# Editing a minibinder against a DUF86 domain-containing protein

The target was a DUF86 domain-containing protein from Candidatus Parvarchaeota, possibly a single domain of it. The binder was a helical minibinder of 86 residues. All structures and binding outcomes here were computed by a model, and none was measured.

Target sequence: MNNETIKDRILEKSLDLERFSKELAQVLPKTQEEYKKSNILVKSTVERRLQLISDTEIDILAILYKELNLKVVGEDLSLIAAFSEIFKDNVNEKIRKLRDIRNKLIHEYKSEKFDEEVFKIANENLNENDIISGIKHLIA

Starting design: MYSPEDKLKILLGLAKDLAANADKMTKEEYEDMFDQIVDEFAQIDKNEHPDLYARVYGYLARAEDALFDHFGYEGPRRLRELFRRQ

Computed backbone of the complex, before any changes:
Amino acid sequence: MNNETIKDRILEKSLDLERFSKELAQVLPKTQEEYKKSNILVKSTVERRLQLISDTEIDILAILYKELNLKVVGEDLSLIAAFSEIFKDNVNEKIRKLRDIRNKLIHEYKSEKFDEEVFKIANENLNENDIISGIKHLIA
Amino acid sequence: MYSPEDKLKILLGLAKDLAANADKMTKEEYEDMFDQIVDEFAQIDKNEHPDLYARVYGYLARAEDALFDHFGYEGPRRLRELFRRQ
Repeated sequence: MNNETIKDRILEKSLDLERFSKELAQVLPKTQEEYKKSNILVKSTVERRLQLISDTEIDILAILYKELNLKVVGEDLSLIAAFSEIFKDNVNEKIRKLRDIRNKLIHEYKSEKFDEEVFKIANENLNENDIISGIKHLIA
Repeated sequence: MYSPEDKLKILLGLAKDLAANADKMTKEEYEDMFDQIVDEFAQIDKNEHPDLYARVYGYLARAEDALFDHFGYEGPRRLRELFRRQ
């Protein structure tokens, strides 16, 4: 894949990332208490948007990582760690926290404490301009 | 694709992660990642970004120590040899 095709693919995924975070902002209740009391459809929609945002972030990092001459990346968390010095001010930690909760969504019992964690993380991901800006700078 | 500065930042992130996670990896996984990072690090001119270069070296040195101290590796100290030749 040539350099311009790679950049186009990353930019397309950055547009997806922007769209998914806007969709999350549209469906997330305004307060934690409202979210905890919301029905399964609201909670499932929020959870799906968090999954889409996180998966898109990982897809972008994987494309960026593949352009290095490094063939082996252990886990998604190690992939995120590779970019910890690229992004500004806690952006990497935001990505990591979202990935952690995305991985829990498959196997966690639904509880009040889990709903509280989901709401907190969702509220931190209502726009992804910080990561998109860093990505665009990196590929400029 | 990447500037020397950006590549050093990525290698720094990888080196820090490797140095912090020896107890969560097999010897083979650890050694393979260490060797790949060193291979890429060896291609970068230390004079372009010397402070960042030194930071990467420092974390790789910690990671190399773990190869010997934690995993019992008996091969050569690749990182020390790289530094001596530059």

The starting design laid its first helix across a largely helical face of the target. Binder Ile10 sat among target Leu68, Ala82, Phe83 and Ile86, with binder Leu14 against target Tyr65 and Ala82. Binder Lys16 and Arg55 formed salt bridges with target Glu85. The N-terminal loop rested near target Leu64 and Leu138, while the second helix met a target loop at Leu70 and Lys71.

Each variant was built on and compared with the best design so far, called the reference. Edited residues always belong to the binder.

## Variant 1: Leu14Arg, Asp17Leu, Arg55Lys

In the first helix, Leu14 lay against target Tyr65 and Ala82, and Asp17 hydrogen-bonded to target Ser78 beside Ala81. Arg55, in the third helix, paired with target Glu85. Replacing them brought a large predicted loss.

Arg14 hydrogen-bonded to target Tyr65 and the Lys71 backbone, Leu17 kept the packing without the hydrogen bond, and Lys55 lost the salt bridge. Placing a charge on a mostly nonpolar patch may have cost more than the new bonds repaid, though the edits were not separated.

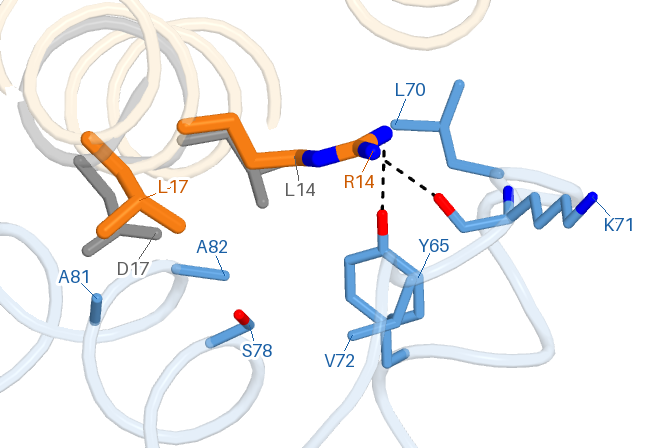
Leu14Arg and Asp17Leu near target Tyr65, Lys71, Ser78 and Ala82, with old side chains gray, new ones orange and target residues blue. In every panel, a dashed line is a polar contact in that particular model; the text follows the consensus of the predictions, so the two can differ.

## Variant 2: Ile10Leu, Asp17Gln, Ile37Met

Ile10 was nestled among target Leu68, Ala82, Phe83 and Ile86, Asp17 bonded to target Ser78, and Ile37 in the second helix grazed target Leu70. The variant was inferior by the score.

Leu10 no longer reached target Ala82. Gln17 bonded to both the side chain and backbone of target Ser78, and Met37 stayed peripheral. Leucine matches isoleucine in size but branches differently, so a poorer fit is one plausible cause.

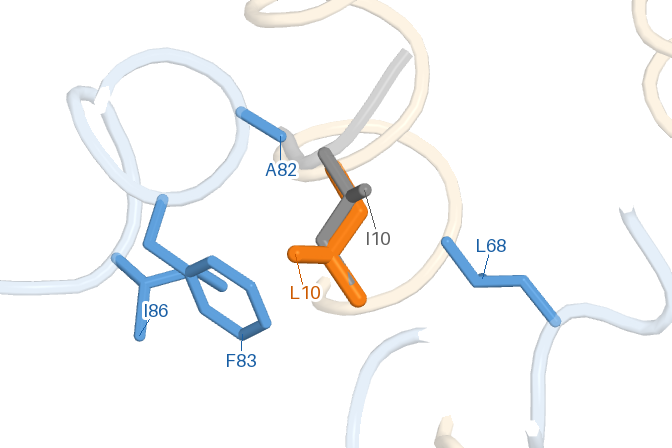
Ile10Leu among target Leu68, Ala82, Phe83 and Ile86.

## Variant 3: Lys16Gln, Asp17Ser, Arg55Asp

Lys16 and Arg55 both paired with target Glu85, while Asp17 held target Ser78. The predicted effect of changing all three was negative.

Gln16 and Ser17 only skimmed the surface, and Asp55 had no stable partner. Leaving the target's acidic Glu85 without its salt bridges probably hurt, as may the loss of contact at position 17.

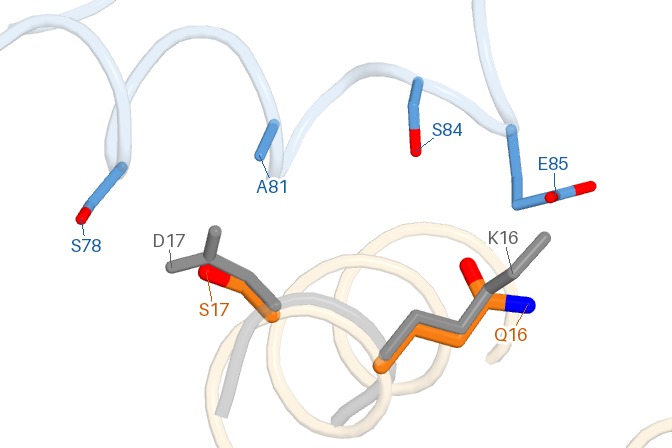
Asp17Ser and Lys16Gln beside target Ser78, Ala81, Ser84 and Glu85.

## Variant 4: Tyr2Met, Asp17Tyr

Tyr2, in the N-terminal loop, hydrogen-bonded to the backbone of target Leu64 and touched Leu64, Glu67, Leu68 and Leu138. Asp17 still bonded to target Ser78. The result was a predicted gain, and this variant became the reference.

Met2 kept to the target leucines, while Tyr17 covered target Ser78 and Ala81 and extended to Leu77. Binder Ile10, Leu11 and Met33 picked up target Tyr65, Leu70 and Val72, respectively. Both edited positions gave up hydrogen bonds, as did binder Gln36, which suggests that nonpolar fit mattered more here. Flexible methionine and a broad aromatic ring could each have helped, but neither was tested alone.

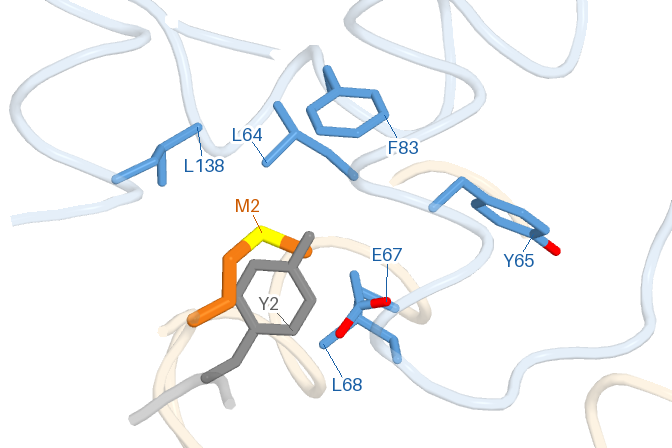
Tyr2Met near target Leu64, Glu67, Leu68 and Leu138.

## Variant 5: Lys7Arg, Leu12Lys

Both positions were in the first helix, with Lys7 on target Leu68 and Leu70, and Leu12 on target Glu85. This pair proved inferior by the score.

Lys12 added a salt bridge with target Glu85, but Arg7 let go of target Leu70. Binder Met2, Ile10 and Leu11 also shed some packing. An exposed salt bridge competes with water and may have added little, although the contacts leave the cause uncertain.

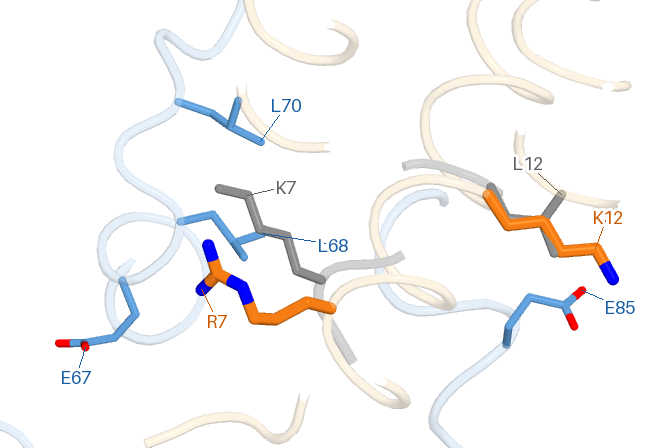
Lys7Arg and Leu12Lys with target Glu67, Leu68, Leu70 and Glu85.

## Variant 6: Lys9Ile, Gly13Glu

Lys9 lay along target Glu85 and Ile86. Gly13, one helical turn on, lightly brushed target Ala81, Ala82, Ser84 and Glu85. The predicted effect was strongly negative.

The model could not place this binder with confidence, so there were no reliable new contacts. Glycine lets helices approach closely, and glutamate would probably crowd the gap while bringing a like charge near target Glu85. Losing Lys9 may also have contributed.

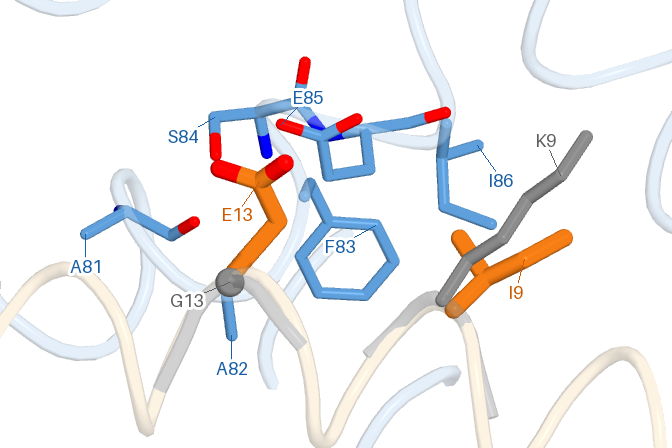
Lys9Ile and Gly13Glu, laid onto the earlier design's pose, facing target Ala81 through Ile86.

## Variant 7: Ile10Lys, Met33Arg

Ile10 was now surrounded by target Tyr65, Leu68, Leu70, Ala82, Phe83 and Ile86, and Met33 in the second helix touched target Val72. A large predicted loss followed.

No dependable binding arrangement emerged. Burying lysine in so hydrophobic a site, with no acid to pair with, is the likeliest explanation, although Arg33 also put a charge against a nonpolar partner.

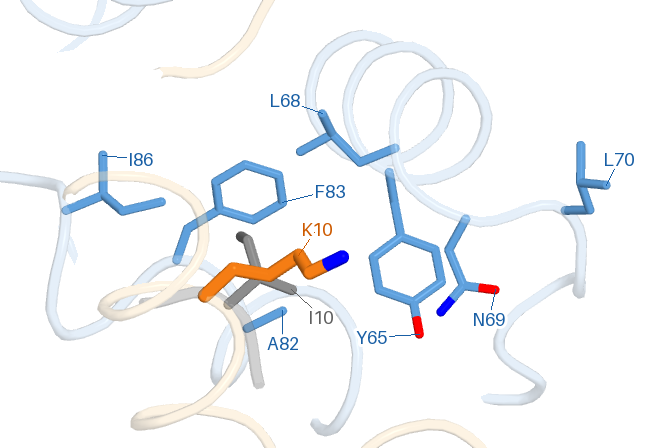
Ile10Lys among target Tyr65, Leu68, Leu70, Ala82, Phe83 and Ile86.

## Variant 8: Asp32Glu, Phe41Tyr, Arg55Lys

Asp32 and Phe41, in the second helix, had no lasting target contact, whereas Arg55 paired with target Glu85. The score was essentially unchanged, and the reference stayed.

Glu32 reached target Lys71 to form a salt bridge, Lys55 lost the one to Glu85, and Tyr41 stayed clear. Either the changes offset each other or neither bridge mattered much. This made Arg55Lys a less likely cause of the large predicted loss in variant 1.

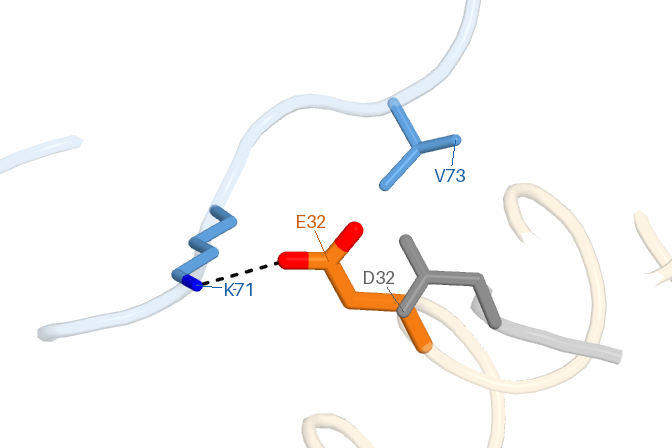
Asp32Glu near target Lys71 and Val73.

## Variant 9: Asp35Asn, Glu40Leu, Arg78Lys

Glu40, in the second helix, rested on target Leu70. Asp35 in the same helix and binder Arg78 in the fourth had no steady partner on the target. The variant was superior by the score and became the reference.

Leu40 contacted target Leu68 as well as Leu70, while Asn35 and Lys78 remained out of contact. Binder Glu29 and Met33 gained target Val73, although Ile10, Leu11 and Met33 lost the contacts they had picked up in variant 4. Exchanging an acid for a nonpolar side chain beside the target's leucines is the most natural explanation, but no variant isolated it.

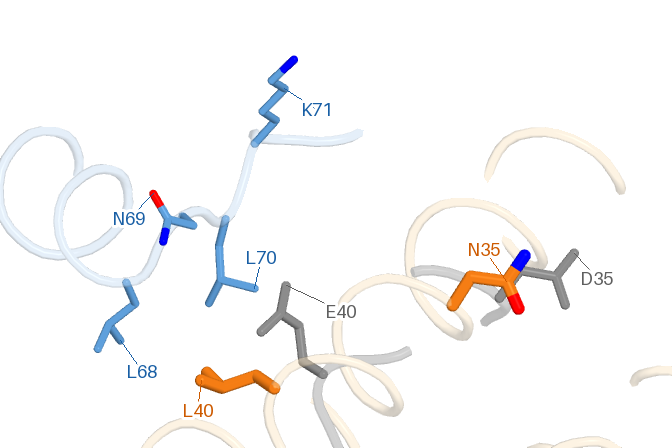
Glu40Leu and Asp35Asn with the target stretch from Leu68 to Lys71.

## Variant 10: Asp32Glu, Glu74Ile, Arg80Glu

Asp32 now touched target Val73, while Glu74 in a loop and Arg80 in the fourth helix were off the interface. The predicted effect was neutral, so the edits were dropped.

Glu32 kept the same contact, this time without a salt bridge, and the other positions gained none. This edge of the site appeared to accept either acid.

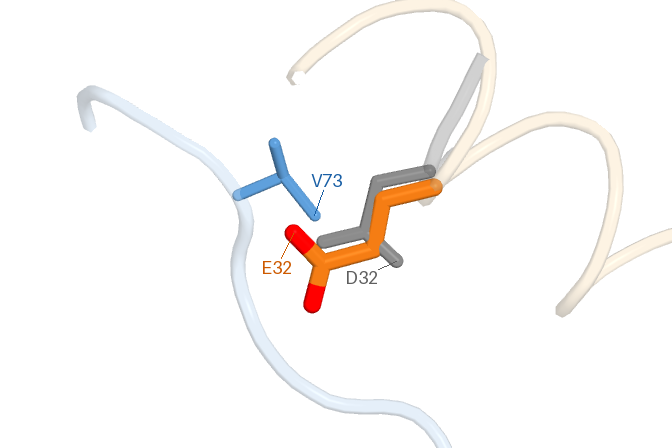
Asp32Glu beside target Val73.

## Variant 11: Phe41Tyr, Arg84Glu

Neither Phe41 nor Arg84, in the fourth helix, engaged the target. There was no appreciable predicted gain or loss, and the reference was kept.

The replacements made no stable contacts either, which probably explains why even a charge reversal passed unnoticed.

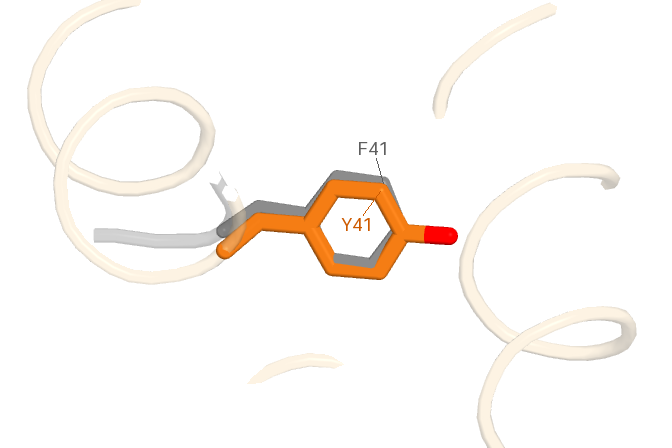
Phe41Tyr, with no target residue close enough to be drawn.

## Variant 12: Val38Ile, Tyr73Gly, Arg80Glu

Val38 in the second helix, Tyr73 in a loop and Arg80 all lacked steady target contacts. By the score, the variant was about level with the reference, which stayed.

The new residues were likewise uninvolved. Binder Leu40 slipped off target Leu70, suggesting that this particular contact was not essential.

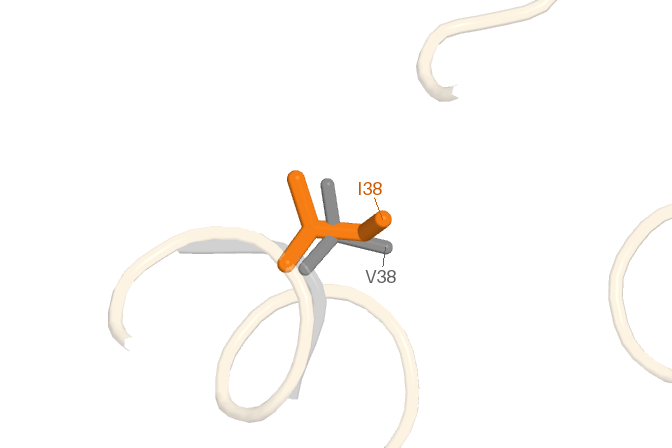
Val38Ile, with no target residue near enough to appear.

## Variant 13: Met2Arg, Lys9Gln, Arg55Trp

Met2 sat on target Leu64, Leu68 and Leu138, and Lys9 on target Glu85 and Ile86. Arg55 no longer had a steady contact in this reference. The variant was far inferior by the score.

Arg2 left the leucines for a hydrogen bond with target Asn3 and a salt bridge with Glu67. Binder Met1 moved from target Ile6 and Ile139 onto Leu64, Leu68 and Phe83. Gln9 kept only target Ile86, and Trp55 found no partner. The rearranged N-terminus and the missing positive charge near target Glu85 could both have been costly.

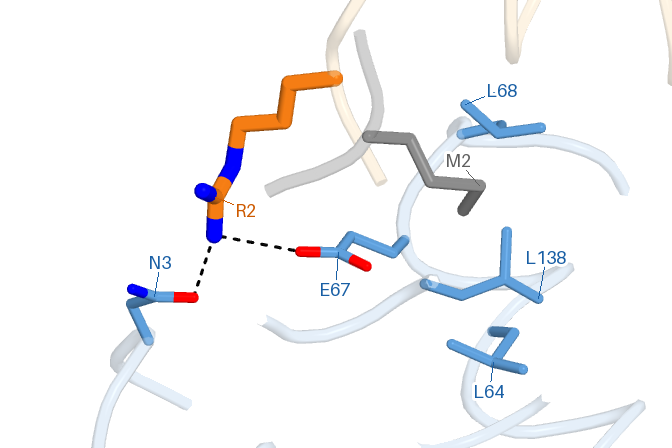
Met2Arg near target Asn3, Leu64, Glu67, Leu68 and Leu138.

## Variant 14: Gln43Lys, Ala54Asp

Gln43 in the second helix and Ala54 in the third made no persistent target contact. The predicted effect was negligible, and neither edit was retained.

Lys43 and Asp54 also stayed off the target, presumably too far away for their charges to matter.

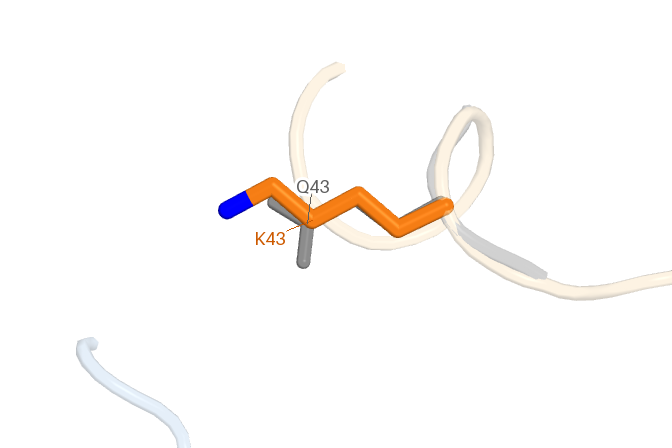
Gln43Lys, with no target residue within drawing range.

## Variant 15: Lys7Phe, Leu14Gln, Gln36Leu

Lys7 touched target Leu68, Leu14 met target Tyr65 and Ala82, and Gln36 in the second helix hydrogen-bonded to the backbone of target Lys71. Together the edits gave a predicted loss.

Phe7 stayed on target Leu68, and Leu36 traded the backbone bond for contact with target Leu70. Gln14 hydrogen-bonded to target Tyr65 and Ser78 but no longer packed against Tyr65. Binder Asp32 and Met33 also lost contacts. As in variant 1, a polar residue at position 14 may have been a poor substitute for leucine, though other edits accompanied it both times.

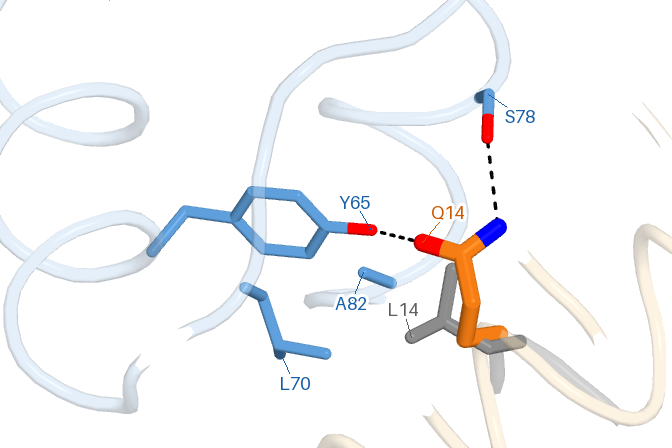
Leu14Gln among target Tyr65, Leu70, Ser78 and Ala82.

## Variant 16: Gly13Leu, Lys16Tyr

Gly13 skimmed the target helix around Ala81 and Ala82, and Lys16 formed a salt bridge with target Glu85. The predicted loss was large.

The model found no trustworthy placement. Both acidic and nonpolar replacements of Gly13 had now given this result, pointing to lack of room. Each came with the removal of a lysine near target Glu85, however, so that explanation also remained open.

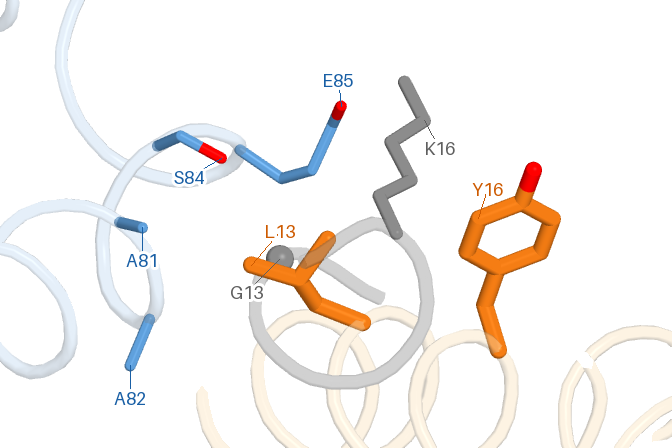
Gly13Leu and Lys16Tyr facing target Ala81, Ala82, Ser84 and Glu85.

## The final design and what the target favors

The best design was variant 9, carrying Tyr2Met, Asp17Tyr, Asp35Asn, Glu40Leu and Arg78Lys. It was far superior to the start by the score, and its interface was predicted with confidence.

Final design: MMSPEDKLKILLGLAKYLAANADKMTKEEYEDMFNQIVDLFAQIDKNEHPDLYARVYGYLARAEDALFDHFGYEGPRKLRELFRRQ

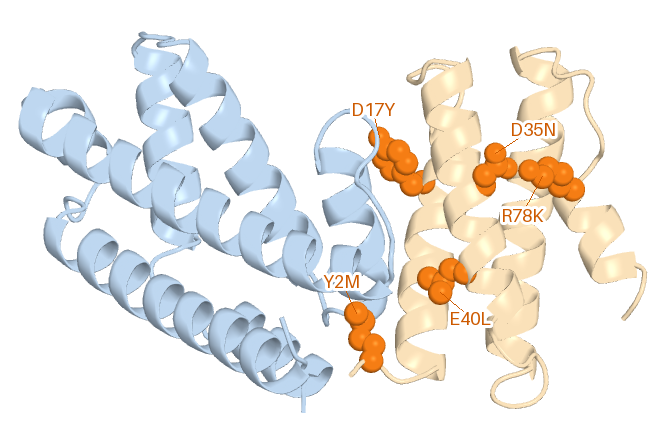
The whole final complex, with the target pale blue, the binder pale orange and side chains that differ from the start as orange spheres.

The predictions favored a closely fitting first helix with a nonpolar center: Ile10 among target Leu68, Ala82, Phe83 and Ile86, Leu14 against target Tyr65 and Ala82, and glycine at position 13. Around that center, they favored Met2 on target Leu64, Leu68 and Leu138, aromatic Tyr17 over target Leu77, Ser78 and Ala81, and Leu40 beside target Leu68 and Leu70. They also supported keeping Lys9 and Lys16 near target Glu85.

Because edits came in groups, these preferences are inferences. The predictions argued against charged or polar residues at binder positions 2, 10 and 14, against bulk at position 13, and against giving up packing for extra hydrogen bonds or salt bridges. Variants that changed only residues away from the interface left predicted binding about where it was.